A helical tryptophan, flanked by isoleucines and charged residues, marked the binding site on the target, a restriction endonuclease type IV Mrr domain-containing protein. The binder was a 90-residue minibinder. All structures were modelled, and every verdict on binding came from a prediction rather than a measurement.

Target: MENISLIKNSKRIKQSMDFTSVQNRAIHPSDIDGILEFDDKYLFIIEMKFFGTNIPTGQKLVLQRIIDAWQETKRIGAIFKVEHKFTDDNIDVPLNLCFVTKIYSNKKWTKIKPQPFVKYLNRVGKKHKIYKCKF

Starting binder: GEEITVPIVKRKSSFGPSFLLSFLRFRRKNGERVDLFVLLFPSSPDRLRVIVLLESDKSPPSLASVDRPADASSVDVELPGLRVRVELVS

Here is the predicted structure of the unmutated complex.
Amino acid sequence: MENISLIKNSKRIKQSMDFTSVQNRAIHPSDIDGILEFDDKYLFIIEMKFFGTNIPTGQKLVLQRIIDAWQETKRIGAIFKVEHKFTDDNIDVPLNLCFVTKIYSNKKWTKIKPQPFVKYLNRVGKKHKIYKCKF
Amino acid sequence: GEEITVPIVKRKSSFGPSFLLSFLRFRRKNGERVDLFVLLFPSSPDRLRVIVLLESDKSPPSLASVDRPADASSVDVELPGLRVRVELVS
């Protein structure tokens, strides 16, 4: 028995069988700035950036795949690119001072006229009748 | 059914909740290529939400989600033919 894991003495058979039928690829966990999920039907991923900053390409592609898969299960999903002008890295950015500027859904990024994110989220909640989507 | 364990290292956040994504690519015994996305995030101050999304080269995507206490050390999520154990490592 070797291993940092606390998996009880089942390493030999169960885990070996899992690995012999799979192609393992180690990945690093990614941080996501925000996630809003409602009723197993709505998933909104929030990526927050200082104004003018882009989402890194690799991260953007992963988030797109997540939303695409979610939407293929007949659910509503989007990535909201949210921008702000705070330079102090030591405080949380107030949600009511953020602006949504780009939206990914249906395999397409759409640039929109910047608008207050809280007001936008409240309209989404009202449109879809998501009572918990109120801010 | 097949079983797979996904370790996720929990991180303490100084300024808000941590929203974690883990990704695993593997091949099922039937040769099916699978990409597994595990989203983990707080649903309330004392609860965690885990969403598992499965992409396949042979079937439509599937998903499952569970809600568990924030101090849980592991979370089991069931998908068709696959049990996913998410182990929360500190």

The binder's sheet lay against the target helix bearing Arg65, Ile66 and Trp70, while a binder loop met target Asp31 to Ile35. Each mutant was built on the template, the best design so far, and compared with it.

## Mutant 1: Leu20Gln + Leu24Val + Ser65Leu

In the binder's second strand, Leu20 grazed target Asp31, and Leu24 grazed target Asn24 and Arg25. Ser65, in the fifth strand, hydrogen-bonded to target Asp40. The mutant ranked better and became the template. The pose shifted, Gln20 and Val24 made only light contacts, and Leu65 packed against target Asp40 and Trp70. Covering the tryptophan may have helped, though no substitution was tested alone.

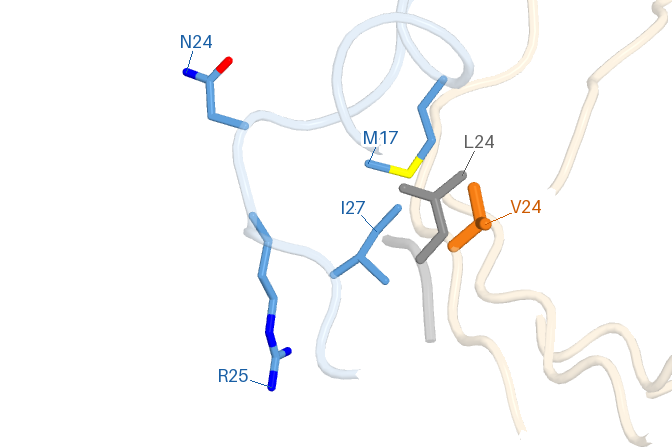
Leu24Val near target Asn24, Arg25 and Ile27, with the old side chain gray, the new one orange and target residues blue. Each close-up shows one of several predicted models, with close polar atoms joined by dashes; a bond that most other predictions lack is treated as absent in the text.

## Mutant 2: Phe15Tyr

Binder Phe15, in a loop, had rested on target Asp33, Gly34, Ile46, Met48 and Leu95. The ranking hardly moved, and the template stayed. Tyr15 lay against target Ile4 in an altered pose, and binder Arg11 lost its salt bridge to Asp31. The ring's original seat seemed dispensable.

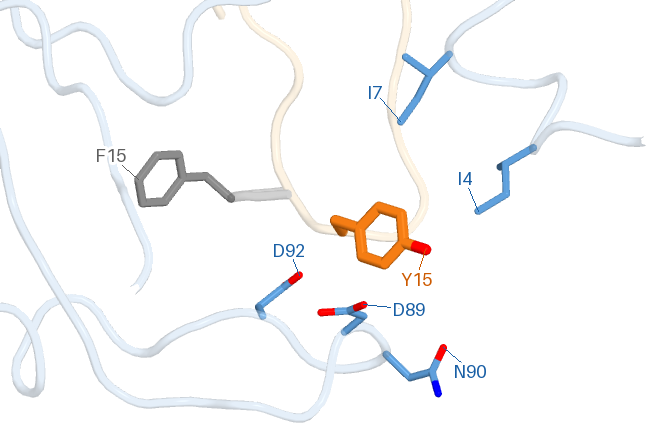
Phe15Tyr with target Ile4, Ile7 and Asp92.

## Mutant 3: Val24Asn

Binder Val24 only brushed target Ile27. Asparagine left predicted binding essentially unchanged and was not kept. It made faint contact with target Asn3 and Ile4, suggesting a peripheral position.

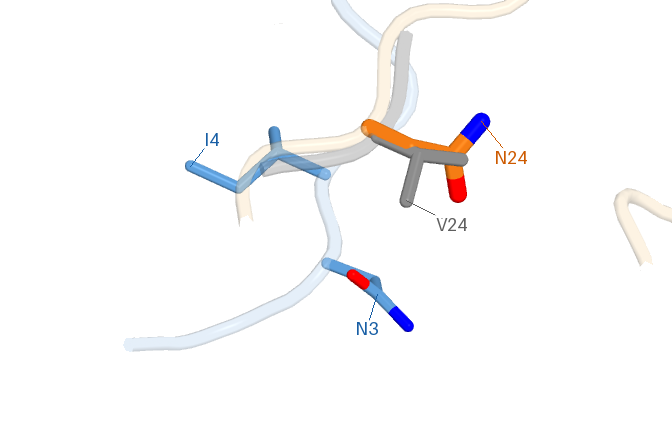
Val24Asn beside target Asn3 and Ile4.

## Mutant 4: Phe19Pro

Binder Phe19, in the loop before the second strand, packed on target Ile32, Gly34 and Ile35. Proline was predicted to boost binding and was carried forward. It kept those partners and made a backbone hydrogen bond with Ile32, while binder Gln20 gained a hydrogen bond to Asp31 and Phe15 reached Asp92. The rigid ring probably held the loop in a shape suited to backbone pairing.

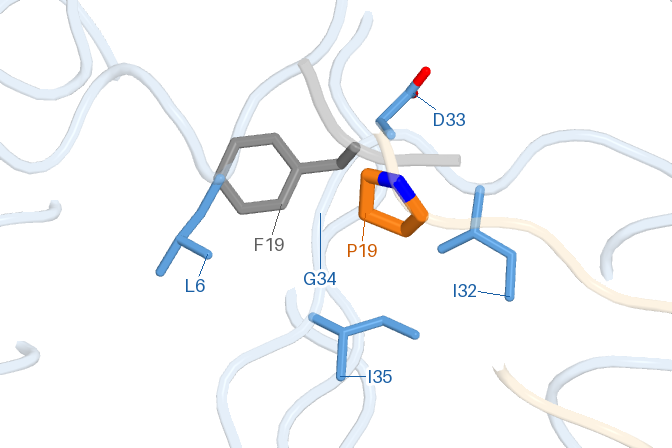
Phe19Pro against target Ile32, Gly34 and Ile35.

## Mutant 5: Phe41Trp + Pro61Leu

Binder Phe41, in the third strand, covered target Ile35 and Glu37, and loop residue Pro61 sat on target Ala69 and Glu72. The pair ranked worse. Trp41 kept the same partners, Leu61 traded Glu72 for Thr73, and binder Leu53 came off Trp70. Either larger side chain could have displaced the sheet.

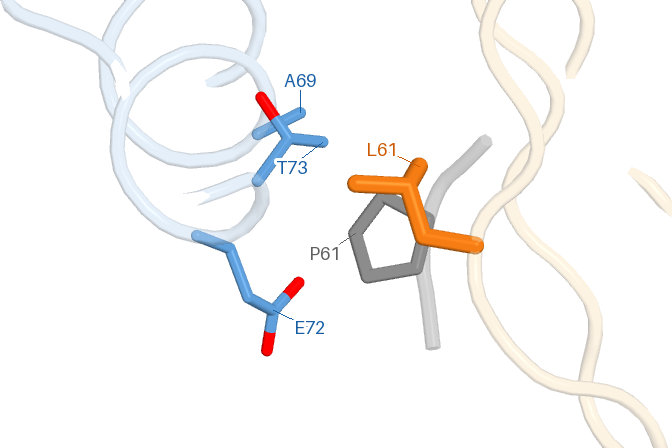
Pro61Leu with target Ala69, Glu72 and Thr73.

## Mutant 6: Arg25Glu + Leu53Tyr

Binder Arg25, in the second strand, lay near the like charge of target Arg65. Leu53, in the fourth, contacted target Ile66, Ala69 and Trp70. Predicted binding fell sharply. Glu25 made a backbone hydrogen bond with target Ala26, but Tyr53 retained only Ala69, and binder Pro61 left the helix. Tyrosine may have been too bulky for the leucine's seat.

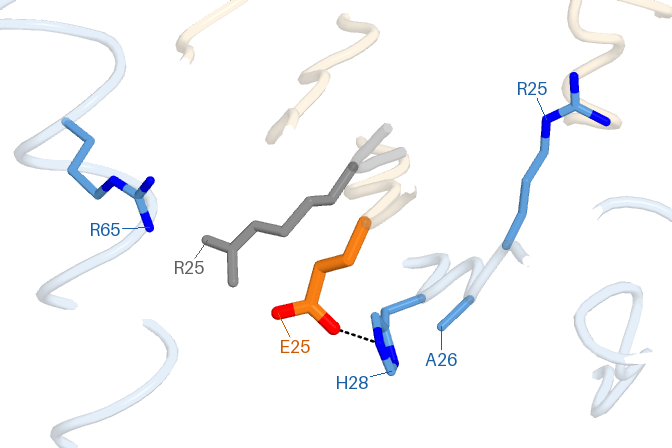
Arg25Glu near target Arg25, Ala26 and Arg65.

## Mutant 7: Asp35Gln + Pro61Lys

Binder Asp35, in the third strand, formed a salt bridge with target Arg65, and Pro61 rested on target Ala69 and Glu72. This mutant ranked far worse. Gln35 offered Arg65 only a hydrogen bond, while Lys61 kept its packing and gained a salt bridge to Glu72. The new charge pair apparently could not offset losing the old one, the proline's rigidity, or both.

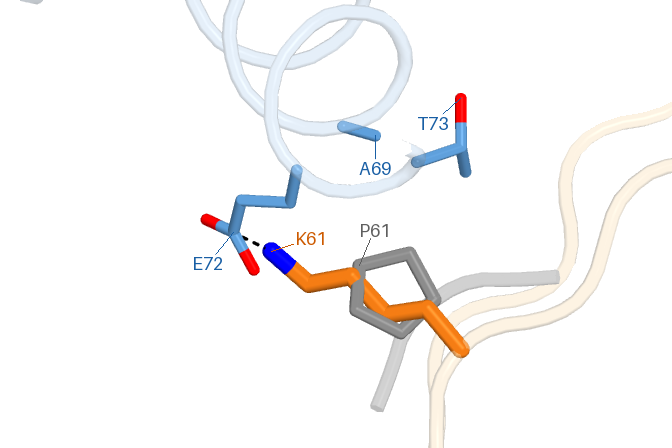
Pro61Lys beside target Ala69, Glu72 and Thr73.

## Mutant 8: Arg25Ala + Phe41Val + Leu53Gly

Binder Arg25 neighboured target Arg65, Phe41 covered target Ile35 and Glu37, and Leu53 touched target Ile66, Ala69 and Trp70. Shrinking all three was predicted to diminish binding greatly. Ala25 made glancing contacts, Val41 kept only Ile35, and Gly53 had no lasting partner. The likely cost was lost hydrophobic packing, perhaps with a strand loosened by glycine.

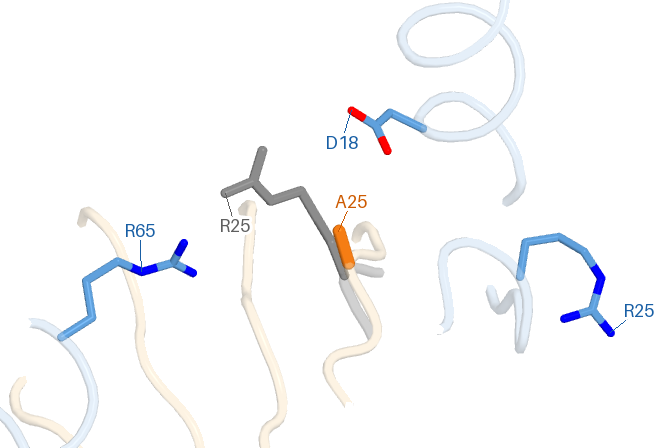
Arg25Ala with target Asp18, Arg25 and Arg65.

## Mutant 9: Pro19Trp + Arg25Val

Binder Pro19 paired with the backbone of target Ile32 and packed on Ile32, Gly34 and Ile35, while binder Arg25 sat near target Arg65. The result ranked much worse. Trp19 lost Ile32 altogether, Val25 had no steady contact, and binder Gln20 no longer bonded to Asp31. Disrupted loop pairing was the more plausible cause.

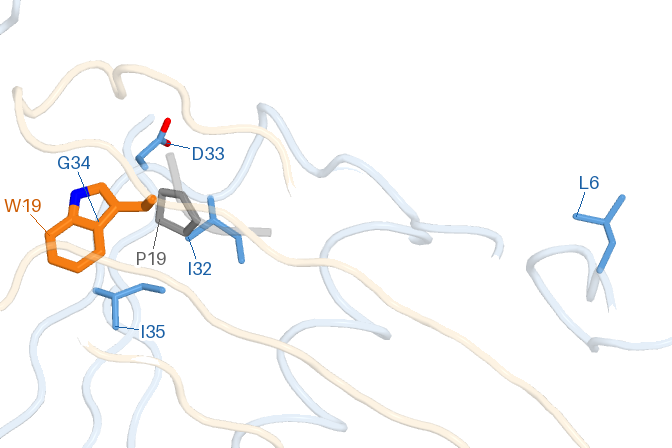
Pro19Trp at target Ile32, Gly34 and Ile35.

## Mutant 10: Phe23Ile + Leu65Ala

Binder Phe23, in the second strand, skimmed target Ala26, Ile27 and His28, and Leu65 packed on target Asp40 and Trp70. Together the substitutions were predicted to diminish binding. Ile23 found target Val62, but Ala65 merely grazed Asp40, and the bond from binder Gln20 to Asp31 disappeared. Uncovering Trp70 may have outweighed the new contact.

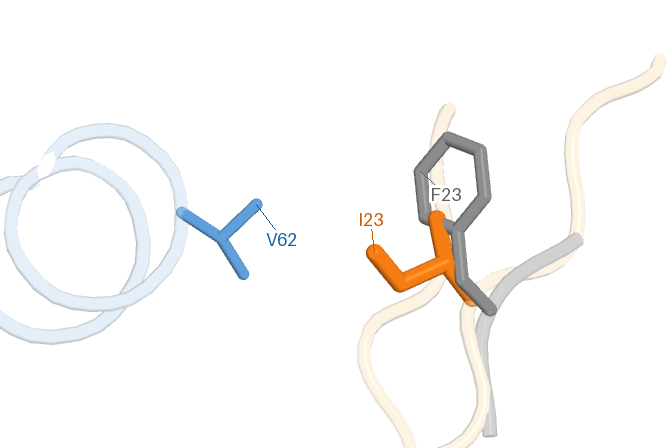
Phe23Ile next to target Val62.

## Mutant 11: Glu3Ser + Arg25Asp

Binder Glu3, in the first strand, had no stable partner, and Arg25 lay close to target Arg65. The mutant ranked level with the template and was not adopted. Neither new residue engaged the target steadily. Removing the like charge brought no evident benefit, which pointed toward the accompanying substitutions in the earlier Arg25 mutants.

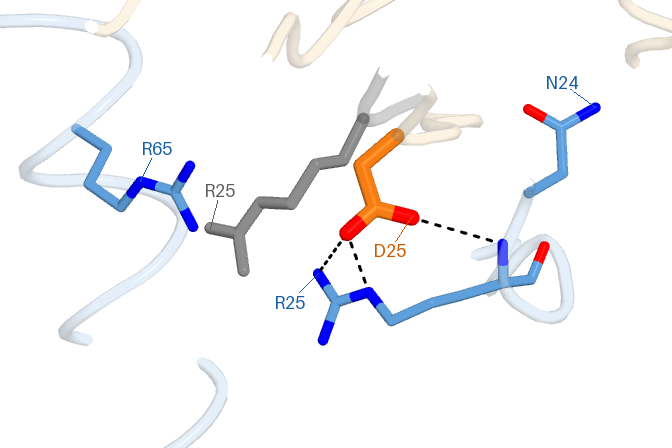
Arg25Asp near target Asn24, Arg25 and Arg65.

## Mutant 12: Phe26Tyr + Pro42Phe

Binder Phe26, in the second strand, leaned on target Asn24, whereas Pro42, in the third, made no steady contact. The ranking dropped steeply. Tyr26 only brushed Asn24, and Phe42 found no partner. These contacts did not explain so large a loss.

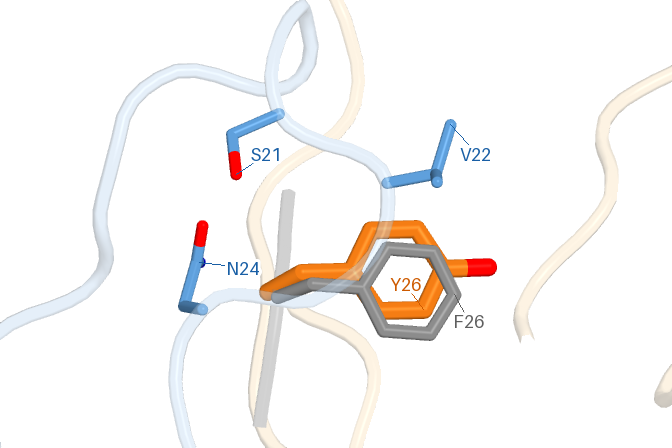
Phe26Tyr with target Ser21, Val22 and Asn24.

## Mutant 13: Leu39Val

Binder Leu39, in the third strand, nestled against target Ile35 and Ile66. Valine ranked worse. One carbon shorter, it made only slight contact with target Ile32, Ile35 and Ile66, so this hydrophobic patch probably needed leucine's reach.

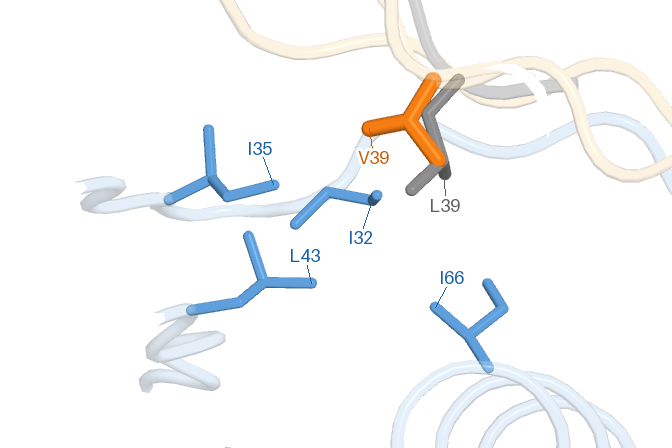
Leu39Val facing target Ile32, Ile35, Leu43 and Ile66.

## Mutant 14: Ser13Leu + Phe26Ile + Leu39Phe

Binder Ser13, in a loop, grazed target Asp92, Phe26 rested on target Asn24, and Leu39 met target Ile35 and Ile66. A large loss of binding was predicted. Leu13 had no steady partner, and Ile26 brushed target Ile4. Phe39 kept both isoleucines, but binder Leu21 lost Ile66, and the contacts of Phe15 with Asp92 and Gln20 with Asp31 broke. Crowding by the ring was one possible cause among the three changes.

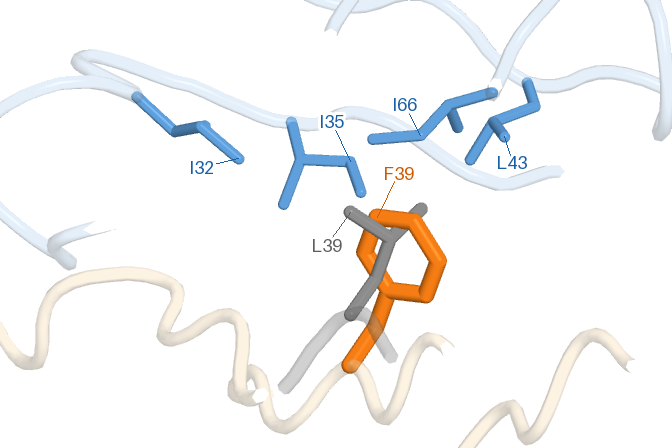
Leu39Phe among target Ile32, Ile35, Leu43 and Ile66.

## Mutant 15: Phe15Trp

Binder Phe15 now lay on target Asp92. With tryptophan, predicted binding was about the same, and the template stood. Trp15 added contact with target Leu6, yet as with tyrosine, the choice of aromatic ring seemed to matter little.

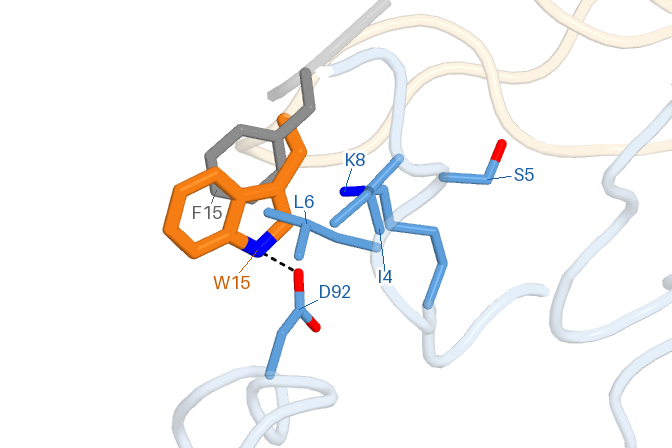
Phe15Trp with target Ile4, Leu6 and Asp92.

## Mutant 16: Pro61Asn

Binder Pro61 packed on target Ala69 and Glu72. Asparagine alone ranked far worse. It exchanged that packing for a hydrogen bond to Glu72, and the pose shifted. Since the leucine and lysine mutants also fell despite keeping some packing, proline's hold on the loop shape probably mattered.

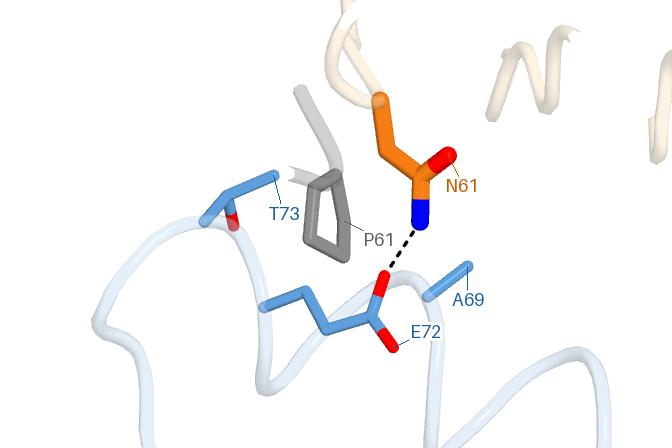
Pro61Asn by target Ala69, Glu72 and Thr73.

## Mutant 17: Ser18Lys + Leu63Val

Binder Ser18, in a loop, had no regular contact, and Leu63, in the fifth strand, touched target Trp70, Thr73 and Arg75. The pair was predicted to boost binding and was kept. Lys18 packed on target Asp31, Val63 retained all three partners, and binder Leu65 gained Glu37. A positive charge near the aspartate or valine's preference for strands could have helped, but the two were not separated.

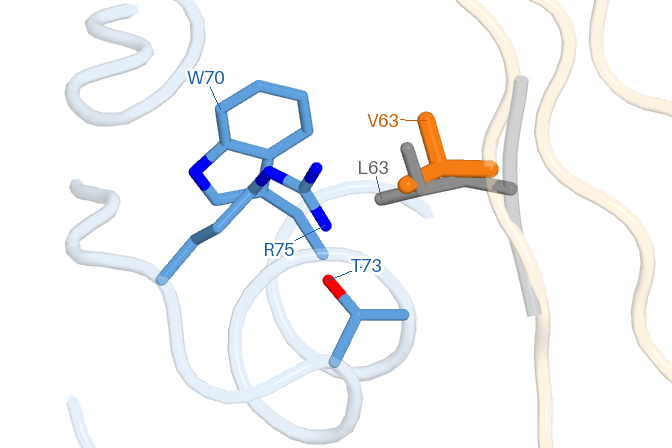
Leu63Val against target Trp70, Thr73 and Arg75.

## What the target wants

The best design was mutant 17, carrying Leu20Gln + Leu24Val + Ser65Leu + Phe19Pro + Ser18Lys + Leu63Val. It ranked far better than the start, with a confidently predicted interface.

Final binder: GEEITVPIVKRKSSFGPKPQLSFVRFRRKNGERVDLFVLLFPSSPDRLRVIVLLESDKSPPSVALVDRPADASSVDVELPGLRVRVELVS

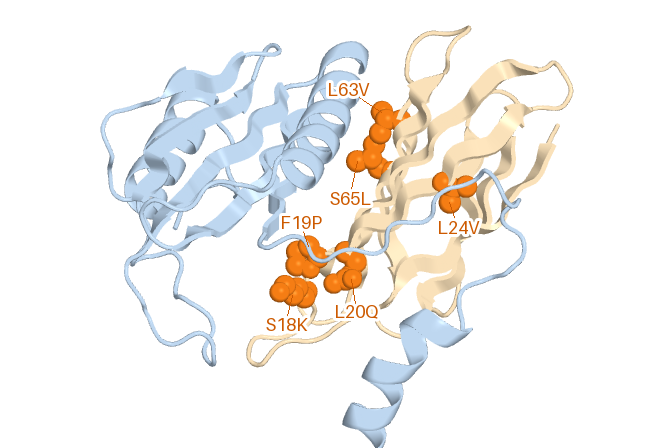
The final complex, with the target pale blue, the binder pale orange and side chains that differ from the start as orange spheres.

The predictions favored a fitted hydrophobic face. Binder Leu21, Phe37, Leu39 and Phe41 covered the target's Ile32, Ile35 and Ile66 patch, while Ile51, Leu53, Val63 and Leu65 surrounded target Trp70. Prolines suited both contact loops, with binder Pro19 at the target's Ile32 backbone and Pro61 on Ala69 and Glu72. Of the preferences, those for Pro19, Leu39 and Pro61 rested on single substitutions.

Complementary polar groups lined the rim, though none was tested alone. Binder Asp35 and Glu55 met target Arg65, binder Arg49 met Glu37 and Asp40, and binder Arg11, Lys18 and Gln20 gathered at Asp31. Binder positions 15, 24 and 25 appeared more tolerant.

The predictions argued against replacing either contact proline or shortening Leu39. Less certainly, because they came from combined substitutions, they disfavored resizing binder Phe41 or Leu53, trimming Leu65, neutralizing Asp35 and altering Phe26 or Pro42.